# Shaping an antibody Fv against a DUF1508 protein

The target was a DUF1508 domain-containing protein from Comamonadaceae: MTQPIELLVVEPAPGSFVWRLLLTDDQGGNARVLRMAPDPADSYEEALASGQAALHSEIRRHAAPAS

The starting antibody Fv was: VH: EVQLQESGPSLVKPSQTLSLTCSVTGDSSSNRRVNWIRKFPGNKLEYMGYINSIGDTGYNPSLESRISITRDTSKNQYYLQLNSVTTEDTATYFCARYDYSDDIEYWGQGTTLTVSS VL: QAVVTQESALTTSPGETVTLTCRSSTGAITDDHLVNWVQEKPDHLFTGLIGGTSSRAPGVPARFSGSLIGDKAALTITGAQTEDEAIYFCALFVDGVHVFGGGTKLTVL

Structure prediction before any mutation:
């Protein structure tokens, strides 16, 4: 069973936007941060774009089947 | 590959203004914030501040009265100005940028400034 | 303003596991602090190792790992090597700016 990975963008200081990739359990419990931006982005859209690239990478990593 | 290079004087007298330049080359992504950091003798690091892609700045409160960070986007250069320097401002100064396409934070080689009479 | 504290020096041996810690004067370190670990080697060579608490930068050896342990952030080197002798800094994002720790000089003998 693969855990869902959720992308969230937060603004911890005005004008500083940070993406986070969260793992949540099947029961909707507390999310665990899998990965996050090391330095803030300048806009929501920039953080979202960077986070989507990171999400894609993590999905490939977790979805690679054994052959 | 992104490269950052700091430049400026190696010696400044007390009470003068320090002016440093960060030149960025090989940028493979969009314009990003640039951070300024200094390292004191004795291996302590201090974050000085940033300028972001739209020209907004954020400064370490301890420097806010003396610091100015500016940029020239046509030259891909970023400038640090520190007023009223003292011997306590003797340090190696670095600029740094996180490159989202490489997922790496790039640092310059640093430029050493001595404040002495 | 937050004060970030690290061990000033640690000594280990090749093959040993060593853990460096990072503590904030303002309370527990969380994922919102964007914990970063950077390595400094001679001639001011800074390399980012860990970002976002636990994510290794590309090319960083797997022996480096980052975590939150209790109220602190930690950098663990599992199977230290002589080339890991360096100064290690943590940084926290607090109130719109980064705050560095005092750095830990790691000696590998």
């Amino acid at each position: 069973m693969t855990q869902p990975i959720e992308l969230l963008v937060v603004e911890p200081a005005p004008g500083s936007f940070v993406w986070r990739l969260l793992l949540t359990d099947d029961q909707g419990g507390n999310a665990r941060v899998l990965r996050m931006a090391p330095d803030p982005a300048d806009s929501y859209e920039e953080a979202l774009a960077s986070g989507q690239a990171a999400l894609h990478s993590e999905i490939r990593r977790h979805a690679a089947p054994a052959s | 590959e992104v490269q950052l290079q700091e430049s400026g004087p190696s010696l400044v007298k007390p009470s003068q203004t320090l002016s440093l330049t960060c030149s960025v080359t090989g940028d493979s992504s969009s314009n990003r914030r640039v951070n300024w950091i200094r390292k004191f003798p004795g291996n302590k690091l201090e974050y000085m501040g940033y300028i972001n892609s739209i020209g907004d700045t954020g400064y370490n409160p301890s420097l806010e009265s003396r610091i100015s960070i500016t940029r020239d986007t046509s030259k891909n250069q970023y400038y640090l100005q520190l007023n009223s320097v003292t011997t306590e401002d003797t340090a190696t100064y670095f600029c740094a940028r996180y490159d989202y396409s490489d997922d790496i934070e790039y640092w310059g080689q640093g430029t050493t400034l001595t404040v002495s009479s | 303003q937050a004060v970030v504290t690290q061990e000033s020096a640690l000594t280990t041996s090749p093959g040993e596991t060593v853990t460096l810690t990072c503590r904030s004067s303002t309370g527990a370190i969380t994922d919102d602090h964007l914990v970063n670990w950077v390595q400094e080697k001679p001639d001011h060579l800074f390399t980012g190792l860990i970002g976002g608490t636990s994510s290794r930068a590309p090319g960083v050896p797997a022996r480096f790992s980052g975590s939150l342990i209790g109220d602190k952030a930690a950098l663990t080197i599992t199977g230290a090597q002589t080339e890991d002798e360096a100064i290690y800094f943590c940084a926290l994002f607090v109130d719109g700016v980064h705050v560095f720790g005092g750095g830990t000089k790691l000696t590998v003998l």

The site centred on the target loop from A37 to D42, which carried two acids, D39 and D42. Around it lay a second loop (P12 to S16), strand residues including V18, R20, R35 and M36, and a helix bearing E46 and S50. Target residues are written without a prefix; H: and L: mark the binder's heavy and light chains, each numbered sequentially.

All structures and binding outcomes here were computed predictions, with nothing measured in an assay. Each round was compared with the baseline, the best design up to that point.

## Around P38 and D39

Round 1 tested H:S30T/H:Y98V. H:S30 had no lasting target contact, while H:Y98, in CDR-H3, rested against P38 and D39. Computed binding was about unchanged, and neither swap was kept. Valine touched the same residues, suggesting that this packing did not require an aromatic ring.

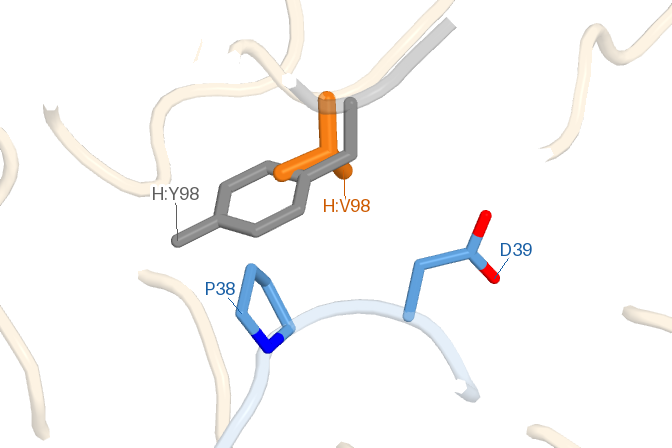
H:Y98V beside P38 and D39, with the old side chain gray, the new one orange and target residues blue. Throughout, dashed lines are the polar contacts of just the one model drawn; the discussion ignores those that don't recur across predictions.

Round 2, H:Y98D/L:S55W, changed the same tyrosine and a CDR-L2 serine that grazed target residues L34, R35 and M36. The pair ranked lower and was dropped. The variant could not be placed reliably. Aspartate may have repelled D39, although the bulky tryptophan could also have contributed.

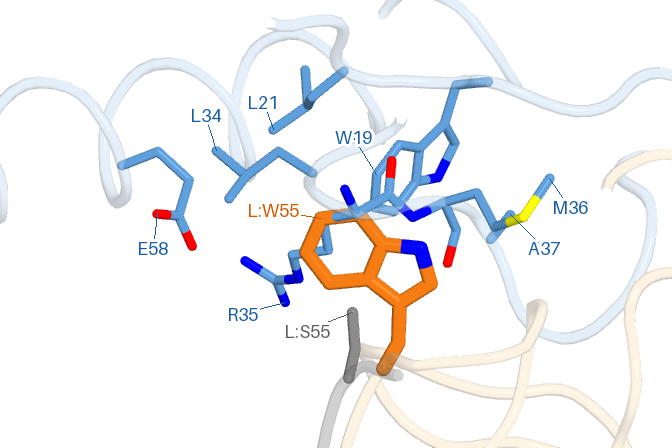
L:S55W laid onto the earlier design's pose, with target residues including L34, R35 and M36.

Round 3 made the single swap L:H98R in CDR-L3, where histidine had hydrogen-bonded to D39. The modelled interface improved, and this design became the baseline. Arginine formed a salt bridge with D39, and its dependable positive charge probably suited the acid better than a mostly neutral histidine. H:R32 also gained a salt bridge to D39 and a hydrogen bond to the P40 backbone. Meanwhile, H:N35 lost its bond to D39, and the acidic H:E105 now lay close to that residue.

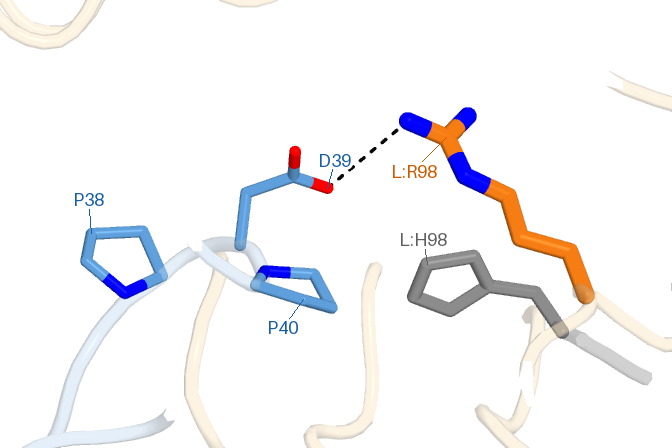
L:H98R beside P38, D39 and P40.

## The acidic loop and its flanks

Round 4 combined H:R32K/L:G52A. H:R32, in CDR-H1, had formed salt bridges with D39, D42 and E46 and bonded to the P40 backbone; L:G52 had brushed M36, A37 and P38. A large predicted loss ruled the pair out. No reliable pose emerged. Lysine kept the charge but lacked arginine's broad hydrogen-bonding head, and alanine added bulk near the target, so either could have been responsible.

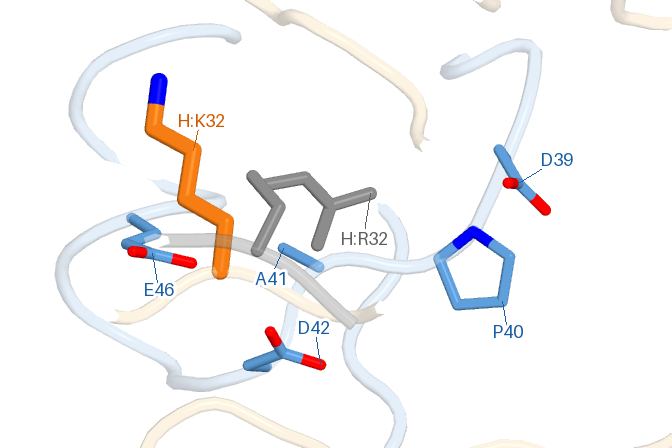
H:R32K with target residues D39 to D42 and E46.

In round 5, H:Y98Q/L:G52K replaced the tyrosine on P38 and D39 and the glycine beside M36 to P38. Computed binding went down, so the baseline stood. The Fv adopted a different pose in which neither new residue held a contact. Lost packing or crowding by lysine might have displaced it.

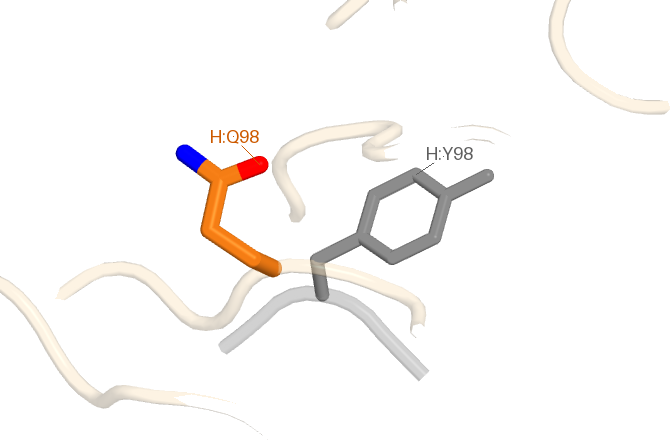
H:Y98Q, with the old binder laid onto the new pose and no target residue near enough to draw.

Round 6 introduced H:R33N/L:G51Y. H:R33 had hydrogen-bonded to G15, S16 and D42 and paired with the charge of D42; the framework residue L:G51 had only skimmed P38. The variant ranked far lower and was discarded. Its placement was uncertain, but a short, neutral asparagine probably could not link the two loops, and tyrosine may not have fitted beside P38.

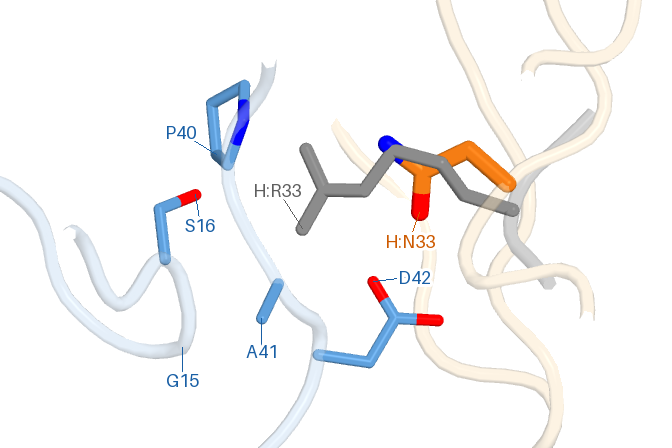
H:R33N laid onto the earlier design's pose, with G15, S16 and P40 to D42.

Round 7, H:S53I/L:R98Q, altered a CDR-H2 serine that bonded to D42 through both backbone and side chain, along with the arginine paired with D39. These swaps were predicted to impair binding severely and were not kept. There was no dependable pose to inspect, though removing a hydroxyl and a positive charge plausibly weakened the hold on both acids.

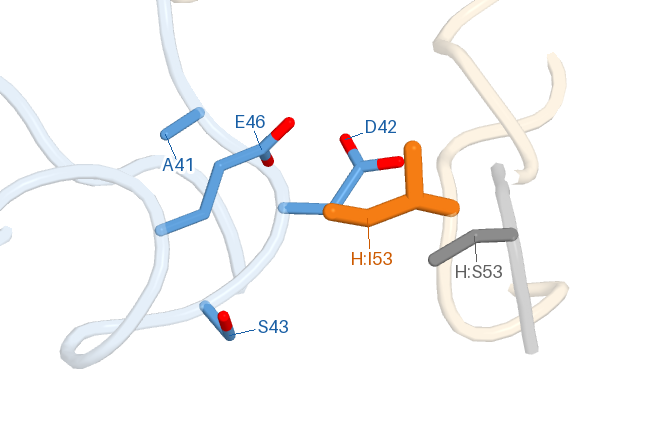
H:S53I laid onto the earlier design's pose, with A41, D42, S43 and E46.

## The strand edge and the surroundings of D39

Round 8 paired H:G58Y/L:S55Y. The glycine had no persistent contact, and the serine lightly touched M36. The result was a predicted gain, and both swaps entered the baseline. L:Y55 lay against R35, while H:Y58 still had no steady partner. Aromatic rings pack well against arginine, making L:Y55 the likelier contributor, but neither swap was tested alone.

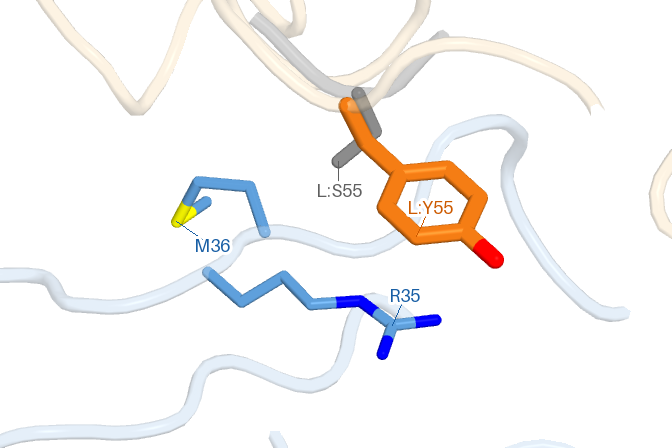
L:S55Y beside R35 and M36.

Round 9 removed two acids with H:E105Q/L:D95G. H:E105 had sat near the like charge of D39, and L:D95 had grazed A13. Computed binding went up, and both swaps were carried forward. Glutamine made no lasting contact and glycine still grazed A13, while L:R98 took over from L:N36 in bonding to the P38 backbone. Relief of repulsion near D39 was a plausible cause, although the two effects were not separated.

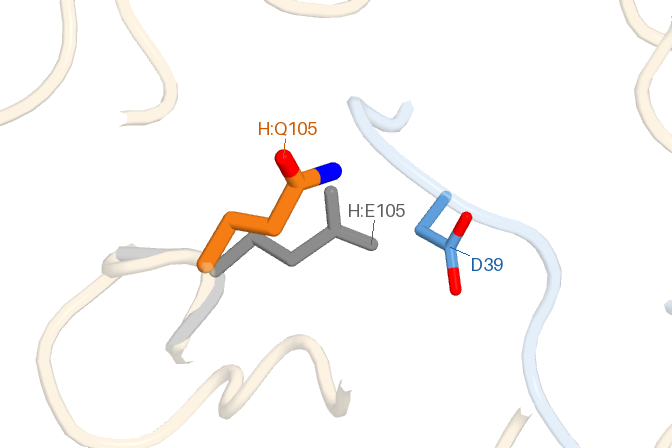
H:E105Q near D39.

## The packing surfaces and CDR-H3

Round 10 tested H:Y98R/L:F93Y. H:Y98 had covered P38 and D39, and L:F93 had nestled against P12, S16 and P40. The modelled interface deteriorated sharply, and the pair was rejected. Arginine formed a salt bridge with D39 and the new tyrosine bonded to S16, but the pose shifted. H:R32 lost E46, and H:R33 lost its bonds to G15 and S16. The new polar contacts apparently could not repay that disruption.

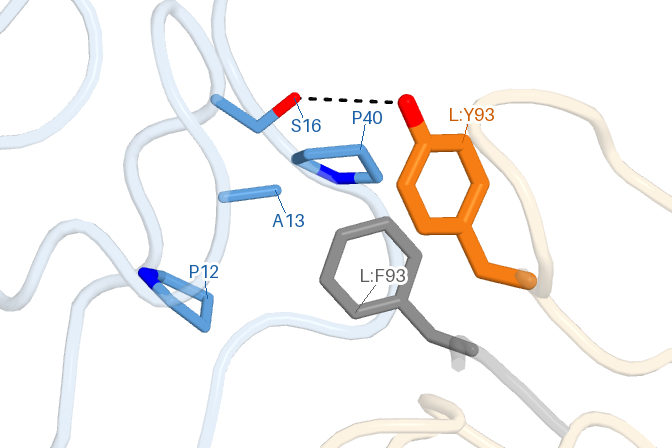
L:F93Y among P12, A13, S16 and P40.

In round 11 the swaps were H:Y100K/L:L34I. H:Y100 had bonded to the D39 backbone and leaned on A41, E46 and S50; L:L34 had touched V18, M36 and P40. The ranking hardly moved, leaving the baseline in place. Lysine found no stable partner and H:R32 lost E46, but isoleucine kept the leucine's contacts and added P38. New hydrogen bonds elsewhere, including H:R32 to S50 and H:D102 to W19, may have helped offset the losses.

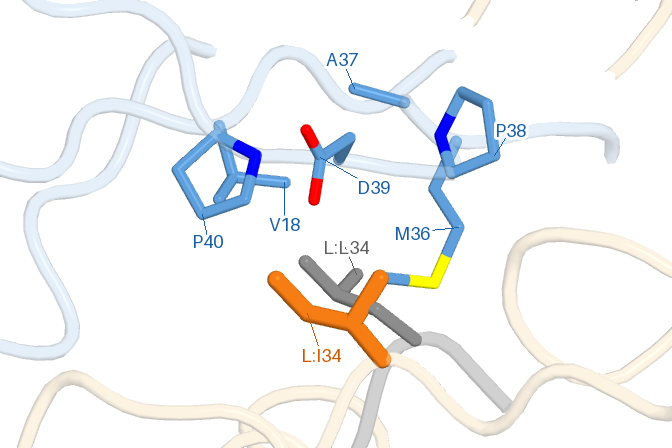
L:L34I with V18 and M36 to P40.

Round 12 made H:S101D alone, at a CDR-H3 position without steady target contact. It brought a predicted loss and was set aside. Aspartate made no steady contact either, so the contacts offered no explanation. Extra negative charge facing an acidic site was one possibility.

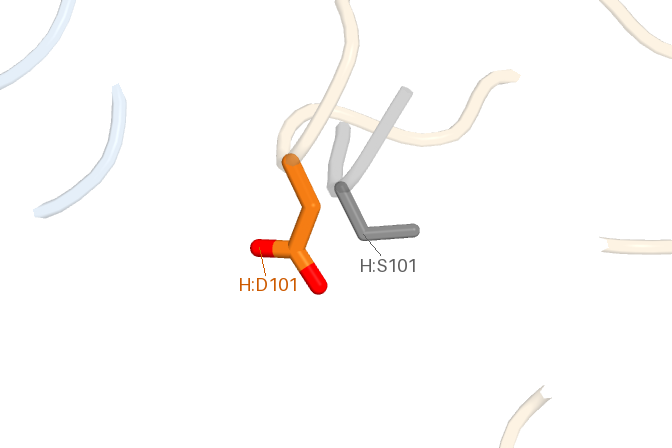
H:S101D, with no target residue close enough to draw.

## The partners of D39 and D42

Round 13, H:R32Y, replaced the arginine that engaged D39, P40, D42 and E46. This design ranked lower, and arginine stayed. Tyrosine held none of those contacts, and H:Y100 lost its bond to D39 and its packing against S50. The arginine thus appeared both to complement the acids and to support neighbouring contacts.

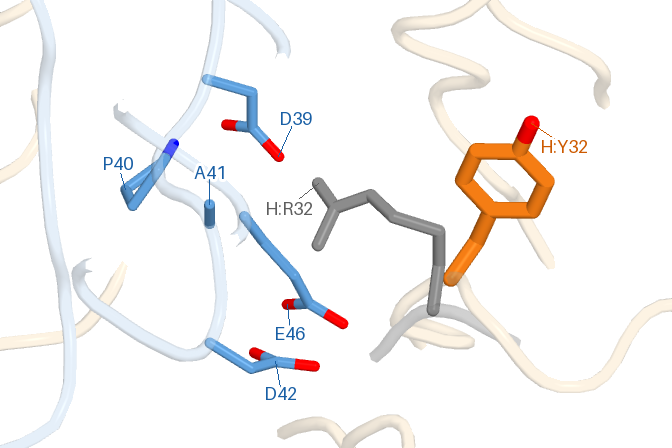
H:R32Y with D39 to D42 and E46.

Round 14 combined H:N52S/L:R98H. The asparagine had rested on D42, while the arginine had held D39 and the P38 backbone. Computed binding fell, and the baseline was retained. Serine still touched D42, but histidine offered only a hydrogen bond to D39. Loss of the salt bridge was the likely cause, in agreement with round 3.

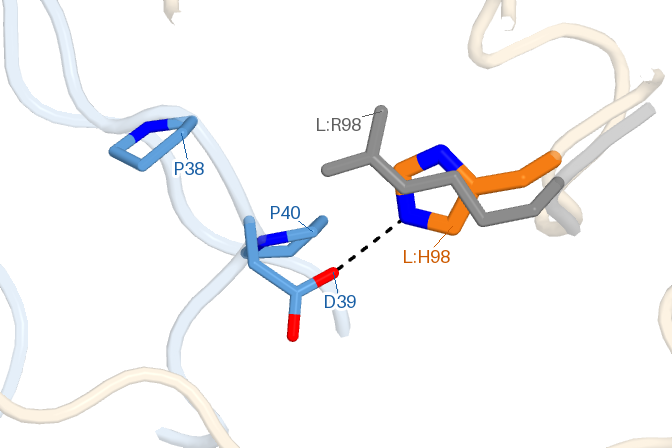
L:R98H beside P38, D39 and P40.

Round 15, H:S53Y/L:L34V, changed the serine bonded to D42 and the leucine against V18, M36 and P40. The modelled interface deteriorated, so neither swap was adopted. Tyrosine touched D42 without hydrogen-bonding to it, and valine contacted V18 and P38 but no longer M36 or P40. Either loss could have mattered.

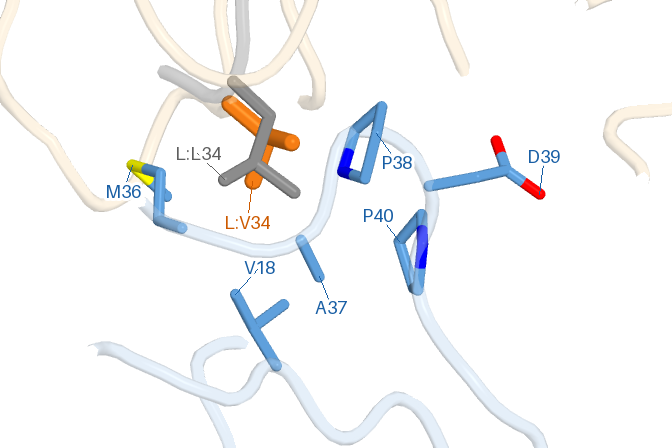
L:L34V with V18 and M36 to P40.

## The interface as a whole

The best design came from round 9 and carried H:G58Y/H:E105Q/L:S55Y/L:D95G/L:H98R. It ranked far higher than the start, although its interface was predicted with only moderate confidence.

Its sequence was: VH: EVQLQESGPSLVKPSQTLSLTCSVTGDSSSNRRVNWIRKFPGNKLEYMGYINSIGDTYYNPSLESRISITRDTSKNQYYLQLNSVTTEDTATYFCARYDYSDDIQYWGQGTTLTVSS VL: QAVVTQESALTTSPGETVTLTCRSSTGAITDDHLVNWVQEKPDHLFTGLIGGTSYRAPGVPARFSGSLIGDKAALTITGAQTEDEAIYFCALFVGGVRVFGGGTKLTVL

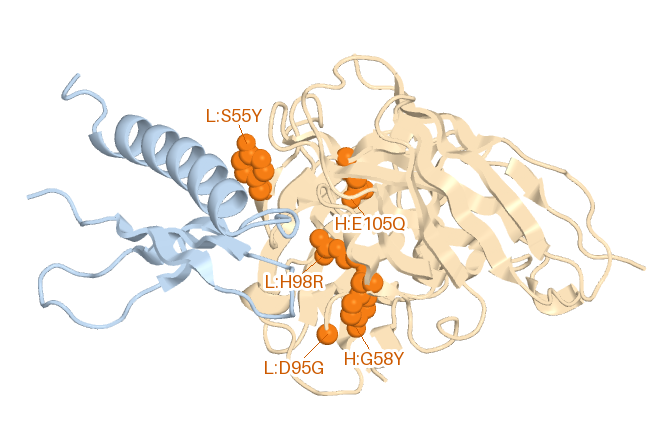
The final complex, with the target pale blue, the binder pale orange and side chains that differ from the start as orange spheres.

The predictions favored a binder that met the acidic loop with well-placed arginines: L:R98 at D39, H:R32 across D39, D42 and E46, and H:R33 between D42 and S16. Single swaps supported the first two; the case for H:R33, like that for a small hydrogen-bonding side chain at H:S53, rested on contacts and paired swaps.

Around this core, they favored nonpolar and aromatic packing: leucine or isoleucine at L:34 against V18, M36 and P40, tyrosine or valine at H:98 against P38, L:F93 against P12 and P40, and probably L:Y55 against R35. H:Y100 covered the helix but appeared replaceable in one pairing. The changes to avoid, several seen only in pairs, were acids in CDR-H3 near D39 or at H:101, larger residues at L:G51 and L:G52, and new polar contacts made at the expense of the existing arginine network.